Student: The target is a GrpB domain from Bacillaceae, a predicted nucleotidyltransferase of the UPF0157 family: MLGLNKGEVKLVPHNPEWTELFQQEKQLLNSLIGDVAVAIEHIGSTAIKGIKAKPIIDMMVGLKQLDNARDLDMRRMSEGAYYRLQRQTVEGKVIFAKFPELDSGRSTKSHYLHVVEYEGYWWKAHLKFRDRLNDNPNLAKEYEALKIKNAEKYKDDAFTYIEAKEWFVNMVIQ

The starting design is a 64-residue minibinder: GITAKEFVQEFDVKSTIEDDLGKKKAEEFDKLYEKFEKDEETDEDDKRAFELWLEHLKKAIEAR

Folding the sequences together gives this model.
Amino acid sequence: MLGLNKGEVKLVPHNPEWTELFQQEKQLLNSLIGDVAVAIEHIGSTAIKGIKAKPIIDMMVGLKQLDNARDLDMRRMSEGAYYRLQRQTVEGKVIFAKFPELDSGRSTKSHYLHVVEYEGYWWKAHLKFRDRLNDNPNLAKEYEALKIKNAEKYKDDAFTYIEAKEWFVNMVIQ
Amino acid sequence: GITAKEFVQEFDVKSTIEDDLGKKKAEEFDKLYEKFEKDEETDEDDKRAFELWLEHLKKAIEAR
């Protein structure tokens, strides 16, 4: 029960199976990129207990050097149905999305892969966000409330939905 | 509903084609991609890009 279409914003109750789905995908990723990956972490809202989230698993791969992300074999990544976001403008990060049902004509995304430098800025920021919200249920509920309001307001505008919550993320990771 | 144009402009499919489909079909895909970048594609061009993309994907999944 993973996946959203492009532009779709939908929040579902926390699913305890998301941890197991992360672990299964981590095993696949190790077979694809384990020779260069230092660590793989579950991040984002599906890694935060007790709050609604989009049913898309955010994963973070730490590389010793981010230049190694450009050395990733795009063909090998496509064996896992991962494609690199090529219009990315975020310094220090390379993003892939998984499209598990393309061969059935469905372009739903089930996972995002955030490839970053191990123990670099983004590595620390993503873990800090996850860990602080897991350590503070009231803060996690504030984030959830913000996401629910934004999901209703920007139901078919995933870009604006993401942009509208960045101030909260930045506040938490300061 | 996403078109092949929208997908291949946002995500790097182009770099995955030649290994599965060979140089001739990779050159065909490159020409389709150039049309997309210039907004000169027809509906048939979009369908053809989708076919090439699916052909690659089926081979990539089978190899896994």

Where do they meet?

Tutor: The binder's first helix and the following loop lie along target residues Tyr83 to Arg87. Its second helix meets the target helix around Arg75, and its fourth reaches the target loop bearing Leu102. All structures and binding effects here are computed, not measured.

Student: Take isoleucine 2 to asparagine with phenylalanine 11 to valine, both in binder loops. Ile2 touches target Ser107, while Phe11 nestles among target Tyr83, Leu85, Ala97 and Phe99.

Tutor: The pair is predicted to be strongly deleterious, and the starting design remains the baseline. No reliable pose emerges. Valine probably cannot fill the hydrophobic patch that the ring covers, though either substitution could contribute.

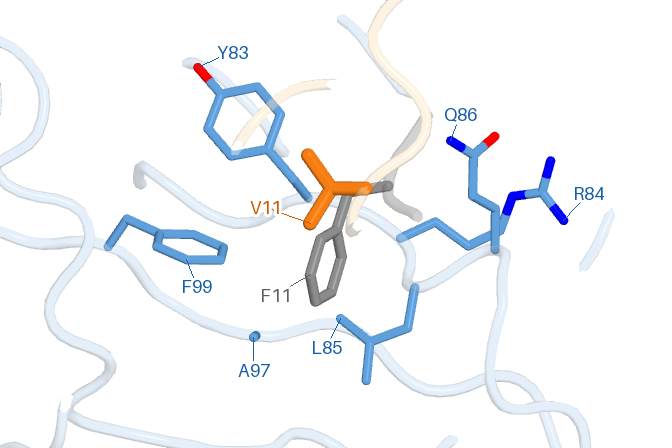
Phenylalanine 11 to valine, with the old side chain gray, the new one orange, and target residues including Tyr83, Leu85 and Phe99 blue. Throughout, dashed lines are the polar contacts of just the one model drawn; only those that persist from model to model count as bonds in the text.

Student: What about phenylalanine 7 to isoleucine with aspartate 12 to glycine? Phe7, in helix 1, contacts target Tyr83, Phe99 and Leu102. Loop residue Asp12 holds target Arg84 through a salt bridge and a backbone hydrogen bond.

Tutor: By the model, this variant is far less likely to bind, and it is dropped. Its placement is uncertain. Losing an aromatic ring and a charge pair while loosening the backbone could explain that.

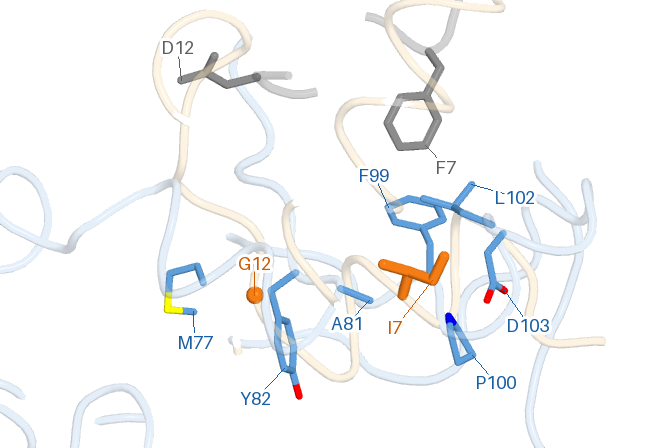
Aspartate 12 to glycine and phenylalanine 7 to isoleucine, overlaid on the earlier pose, with target Phe99 and Leu102.

Student: And leucine 57 to histidine? Leu57, in helix 4, rests against target Leu102.

Tutor: That is predicted to be beneficial and becomes the baseline. His57 keeps that contact, adds target Ala81 and Asp103, and hydrogen bonds to target Tyr83. A ring that can both pack and hydrogen bond seems suited to this partly polar spot.

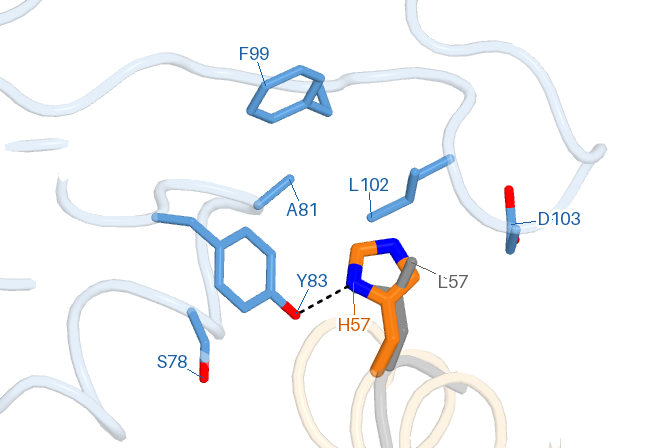
Leucine 57 to histidine, with target Ala81, Tyr83, Leu102 and Asp103.

Student: In helix 1, consider phenylalanine 7 to leucine with glutamine 9 to phenylalanine. Phe7 now touches target Tyr83 and Phe99. Gln9 lies against target Arg87, its backbone bonding to that residue and target Gln86.

Tutor: The predicted effect is strongly deleterious, so neither is kept. Phe9 still touches Arg87 but lacks the hydrogen bonds, and Leu7 finds no lasting partner. Leucine may be too short to reach the target's rings, although the two effects cannot be separated.

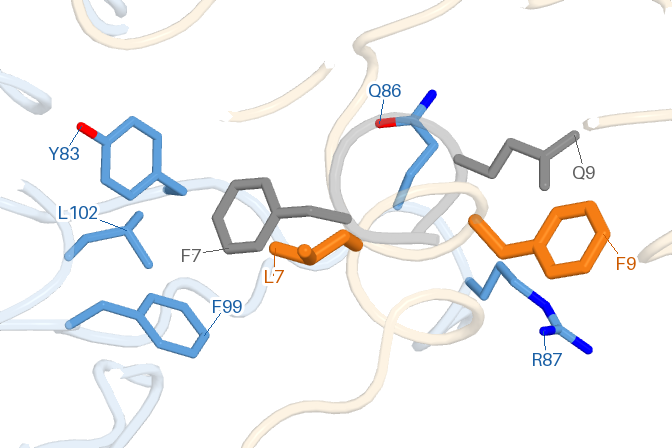
Glutamine 9 to phenylalanine and phenylalanine 7 to leucine, with target Tyr83, Arg87 and Phe99.

Student: How about aspartate 20 to phenylalanine with leucine 54 to alanine? Asp20, in helix 2, forms a salt bridge with target Arg75. Leu54, in helix 4, touches target Asp103.

Tutor: Binding becomes more likely, by the model, and both carry forward. Phe20 spreads across target Arg75, Ser78 and Glu79, while Ala54 only grazes target Leu102. Binder Thr16 also gains a hydrogen bond to Ser78. Broader packing may outweigh the lost salt bridge, but the alanine could share the credit.

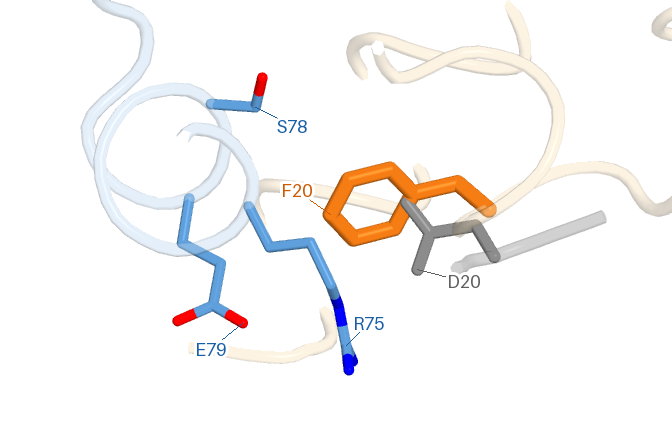
Aspartate 20 to phenylalanine, with target Arg75, Ser78 and Glu79.

Student: What of threonine 16 to arginine with alanine 60 to arginine? Thr16, in a loop, touches target Met74 besides bonding to target Ser78, which Ala60 meets from helix 4.

Tutor: Together they are predicted to be highly deleterious, and the baseline stands. The model cannot place this binder with confidence. Long, positive side chains may crowd the target helix or be repelled by its Arg75.

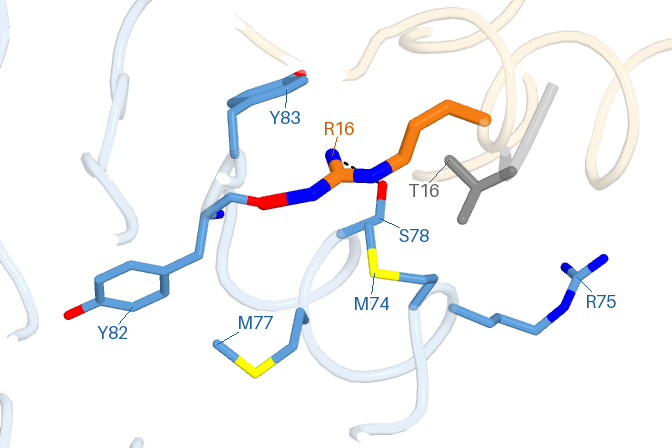
Threonine 16 to arginine, with target Met74, Arg75 and Ser78.

Student: Take glutamine 9 to glutamate with phenylalanine 20 to leucine. Gln9's backbone bonds to target Gln86 and Arg87, and Phe20 covers target Arg75, Ser78 and Glu79.

Tutor: This variant is much less likely to bind, by the model, and is set aside. There is no dependable pose to inspect. Leucine may cover the target helix less well than a flat ring, but this pair alone cannot assign the loss.

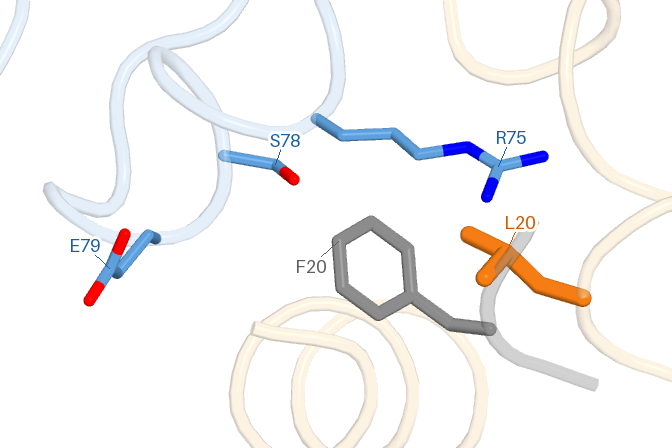
Phenylalanine 20 to leucine, with target Arg75, Ser78 and Glu79.

Student: And alanine 63 to arginine? Ala63, at the end of helix 4, just brushes target Glu79.

Tutor: It is predicted to be neutral, so alanine stays. Arg63 leans on Glu79 without forming a salt bridge. Extra contact at the rim probably adds little.

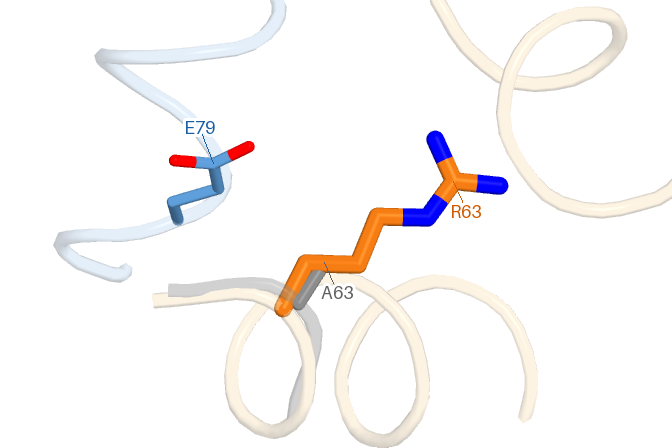
Alanine 63 to arginine, with target Glu79.

Student: What about isoleucine 2 to tyrosine with tryptophan 53 to leucine? Ile2 now touches target Lys6, and Trp53, in helix 4, contacts target Tyr83 and Leu102.

Tutor: The pair is predicted to be beneficial and joins the baseline. Tyr2 lies against target Lys6 and Phe99, its backbone bonding to target Ser107. Leu53 hardly reaches Leu102, but binder Phe7 and Phe50 now contact it. Tyrosine may extend the aromatic cluster, and removing tryptophan may let its neighbors settle closer. Neither effect is isolated.

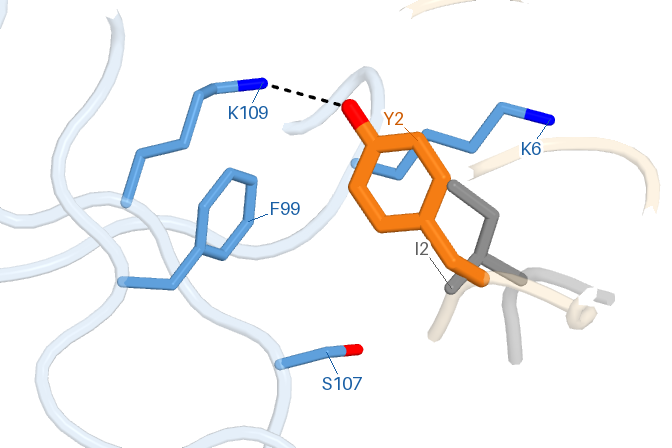
Isoleucine 2 to tyrosine, with target Lys6, Phe99 and Ser107.

Student: Consider valine 8 to glutamate with phenylalanine 50 to tyrosine. Val8, in helix 1, bonds through its backbone to target Gln86. Phe50, in helix 4, lies along target Leu102, Asp103 and Ser104.

Tutor: The prediction is strongly deleterious, and neither is retained. The binder shifts, with Glu8 forming a salt bridge to target Arg84 and Tyr50 moving to target Leu85, Phe99 and Ser107. Binder Tyr2 loses its packing. The new charge pair may draw the binder out of a better arrangement.

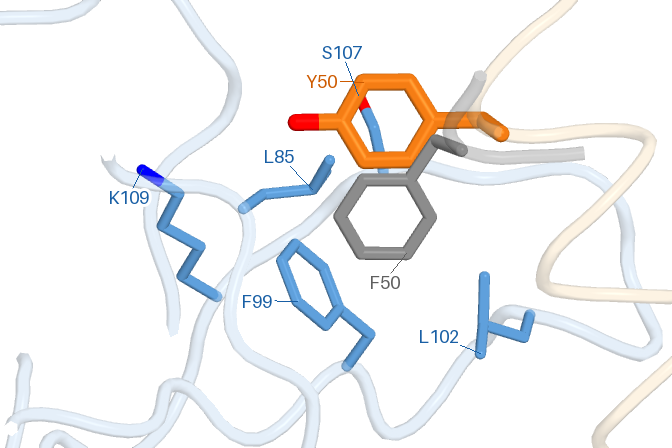
Phenylalanine 50 to tyrosine, with the old binder overlaid on the new pose beside target Leu85, Phe99 and Ser107.

Student: How about phenylalanine 50 to tryptophan with leucine 53 to asparagine? Phe50 covers target Leu102 to Ser104, while Leu53 only skims Leu102.

Tutor: By the model, binding is about as likely as before, leaving the baseline unchanged. Trp50 covers the same loop residues, and Asn53 makes no persistent contact. The larger ring apparently does the same job, and Leu53 has little contact to lose.

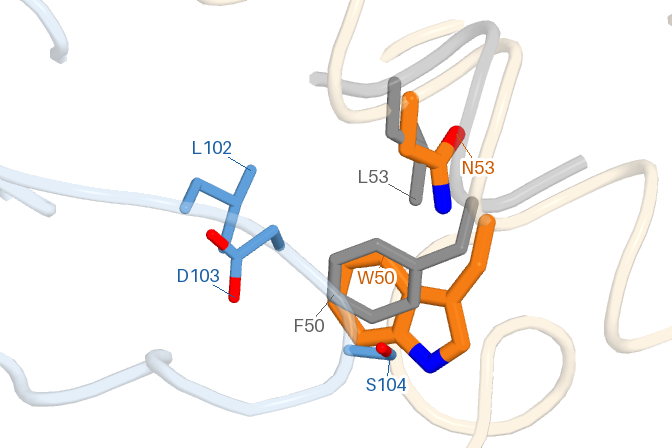
Phenylalanine 50 to tryptophan and leucine 53 to asparagine, with target Leu102, Asp103 and Ser104.

Student: And phenylalanine 20 to glutamate, replacing the ring over target Arg75, Ser78 and Glu79?

Tutor: That is predicted to be deleterious, so Phe20 stays. Glu20 forms a salt bridge with Arg75 but gives up the wider packing, and binder Thr16 loses its bond to Ser78. This surface seems to favor an aromatic ring over a complementary charge, consistent with the aspartate and leucine variants.

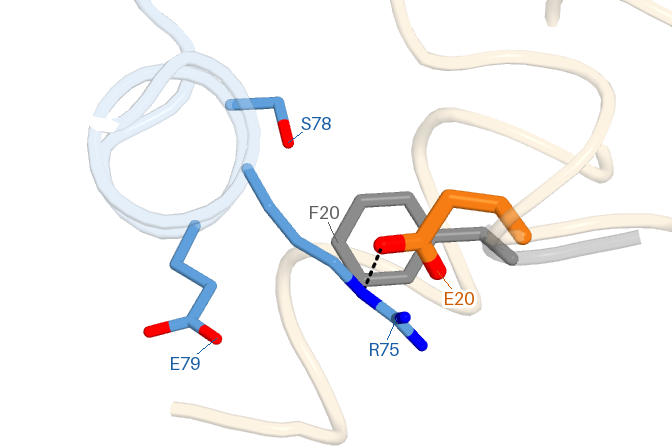
Phenylalanine 20 to glutamate, with target Arg75, Ser78 and Glu79.

Student: Take threonine 16 to histidine with isoleucine 61 to lysine. Thr16 contacts target Met74 and Ser78, and Ile61, in helix 4, touches target Ala81.

Tutor: The predicted effect is neutral, and neither is adopted. His16 keeps Met74 but lacks the Ser78 bond. Lys61 forms a salt bridge with target Asp103 and bonds to the backbone of target Pro100, while binder Phe20 loses some packing. Gains and losses may cancel.

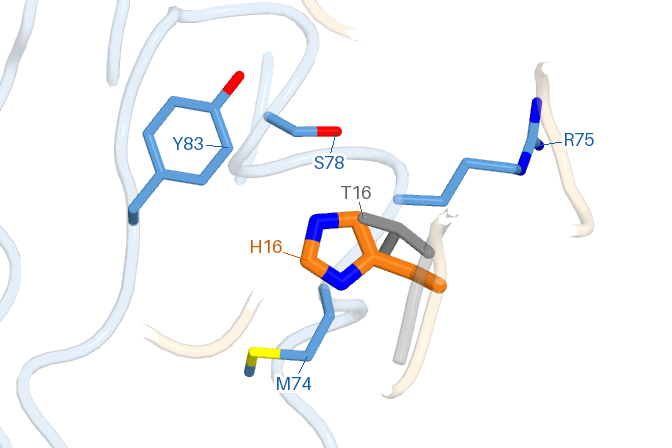
Threonine 16 to histidine, with target Met74 and Ser78.

Student: What does phenylalanine 50 to tyrosine do alone, at its contact with target Leu102, Asp103 and Ser104?

Tutor: It is predicted to be neutral, and Phe50 remains. Tyr50 touches Asp103 and Ser104 and hydrogen bonds to the Asp103 backbone, perhaps offsetting the lost Leu102 contact. This implicates binder Glu8, alone or in combination, in the earlier shifted variant.

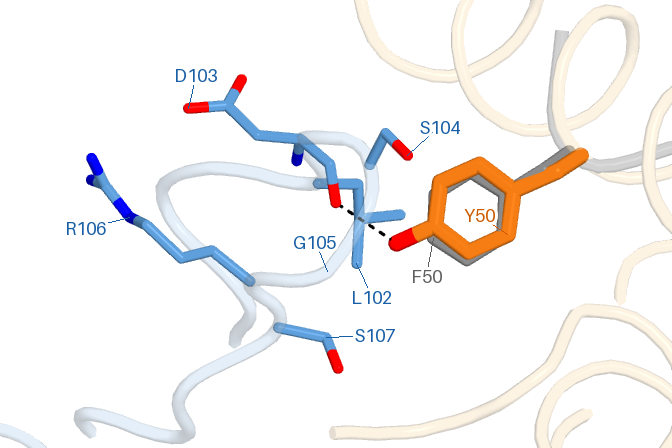
Phenylalanine 50 to tyrosine, with target Leu102, Asp103 and Ser104.

Student: And glutamine 9 to glutamate alone? Gln9 rests on target Arg87, with backbone bonds to it and to target Gln86.

Tutor: The model finds binding about equally likely, so Gln9 is retained. A salt bridge to Arg87 replaces those contacts, apparently an even trade. That points toward binder Leu20 in the earlier pairing, though the baseline differs.

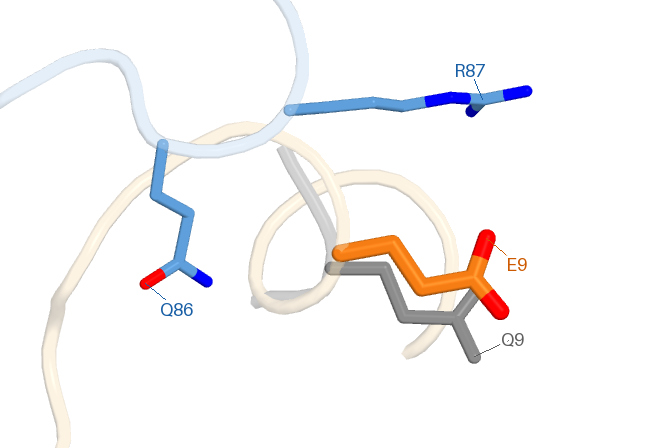
Glutamine 9 to glutamate, with target Gln86 and Arg87.

Student: What about aspartate 12 to glycine with isoleucine 61 to arginine? Asp12 pairs with target Arg84, and Ile61 touches target Ala81.

Tutor: This variant is less likely to bind, by the model, and is not kept. Gly12 preserves the backbone bond to Arg84 but loses the salt bridge and packing. Arg61 engages target Pro100 and Asp103, as lysine does in the neutral variant. Glycine is therefore the likelier cause, though it never appears alone.

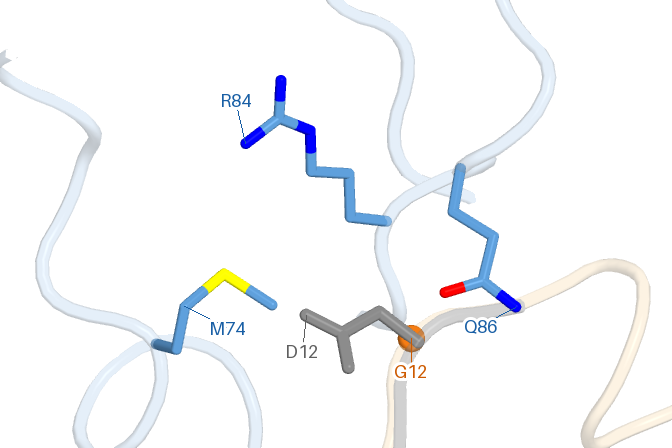
Aspartate 12 to glycine, with target Met74, Arg84 and Gln86.

Student: Which design comes out best overall?

Tutor: The one combining isoleucine 2 to tyrosine, aspartate 20 to phenylalanine, tryptophan 53 to leucine, leucine 54 to alanine and leucine 57 to histidine. By the model, it is far more likely to bind than the starting design: GYTAKEFVQEFDVKSTIEDFLGKKKAEEFDKLYEKFEKDEETDEDDKRAFELLAEHHKKAIEAR

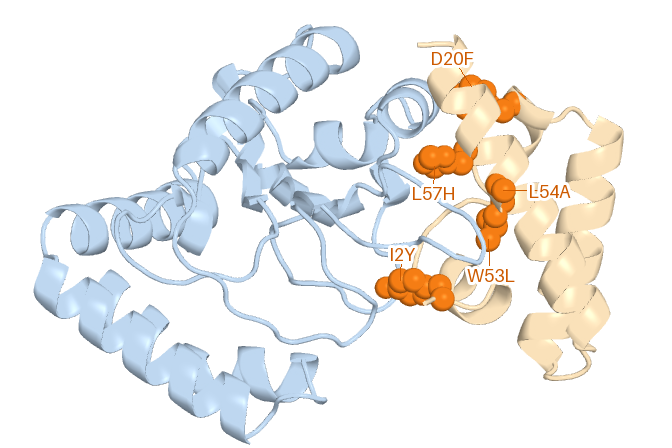
The final complex, with the target pale blue, the binder pale orange, and side chains that differ from the start as orange spheres.

Student: So what does this target want from a binder?

Tutor: The predictions favor aromatic rings at binder positions 7 and 11 against target Tyr83 and Phe99, with binder Tyr2 alongside. They also favor backbone hydrogen bonds from binder residues 8 to 12 to target Arg84, Gln86 and Arg87, with an aspartate at 12 facing Arg84. Much of that rests on paired substitutions. Single substitutions support phenylalanine at 20, across the target helix, and histidine at 57, between target Tyr83 and Leu102.

On the binder, position 50 accepts phenylalanine, tyrosine or tryptophan, 53 needs no large ring, and new charges at 9, 61 or 63 bring no evident predicted gain. The predictions argue against shrinking the rings at 7, 11 and 20, placing glycine at 12 or an acid at 8 or 20, and putting arginines at both 16 and 60.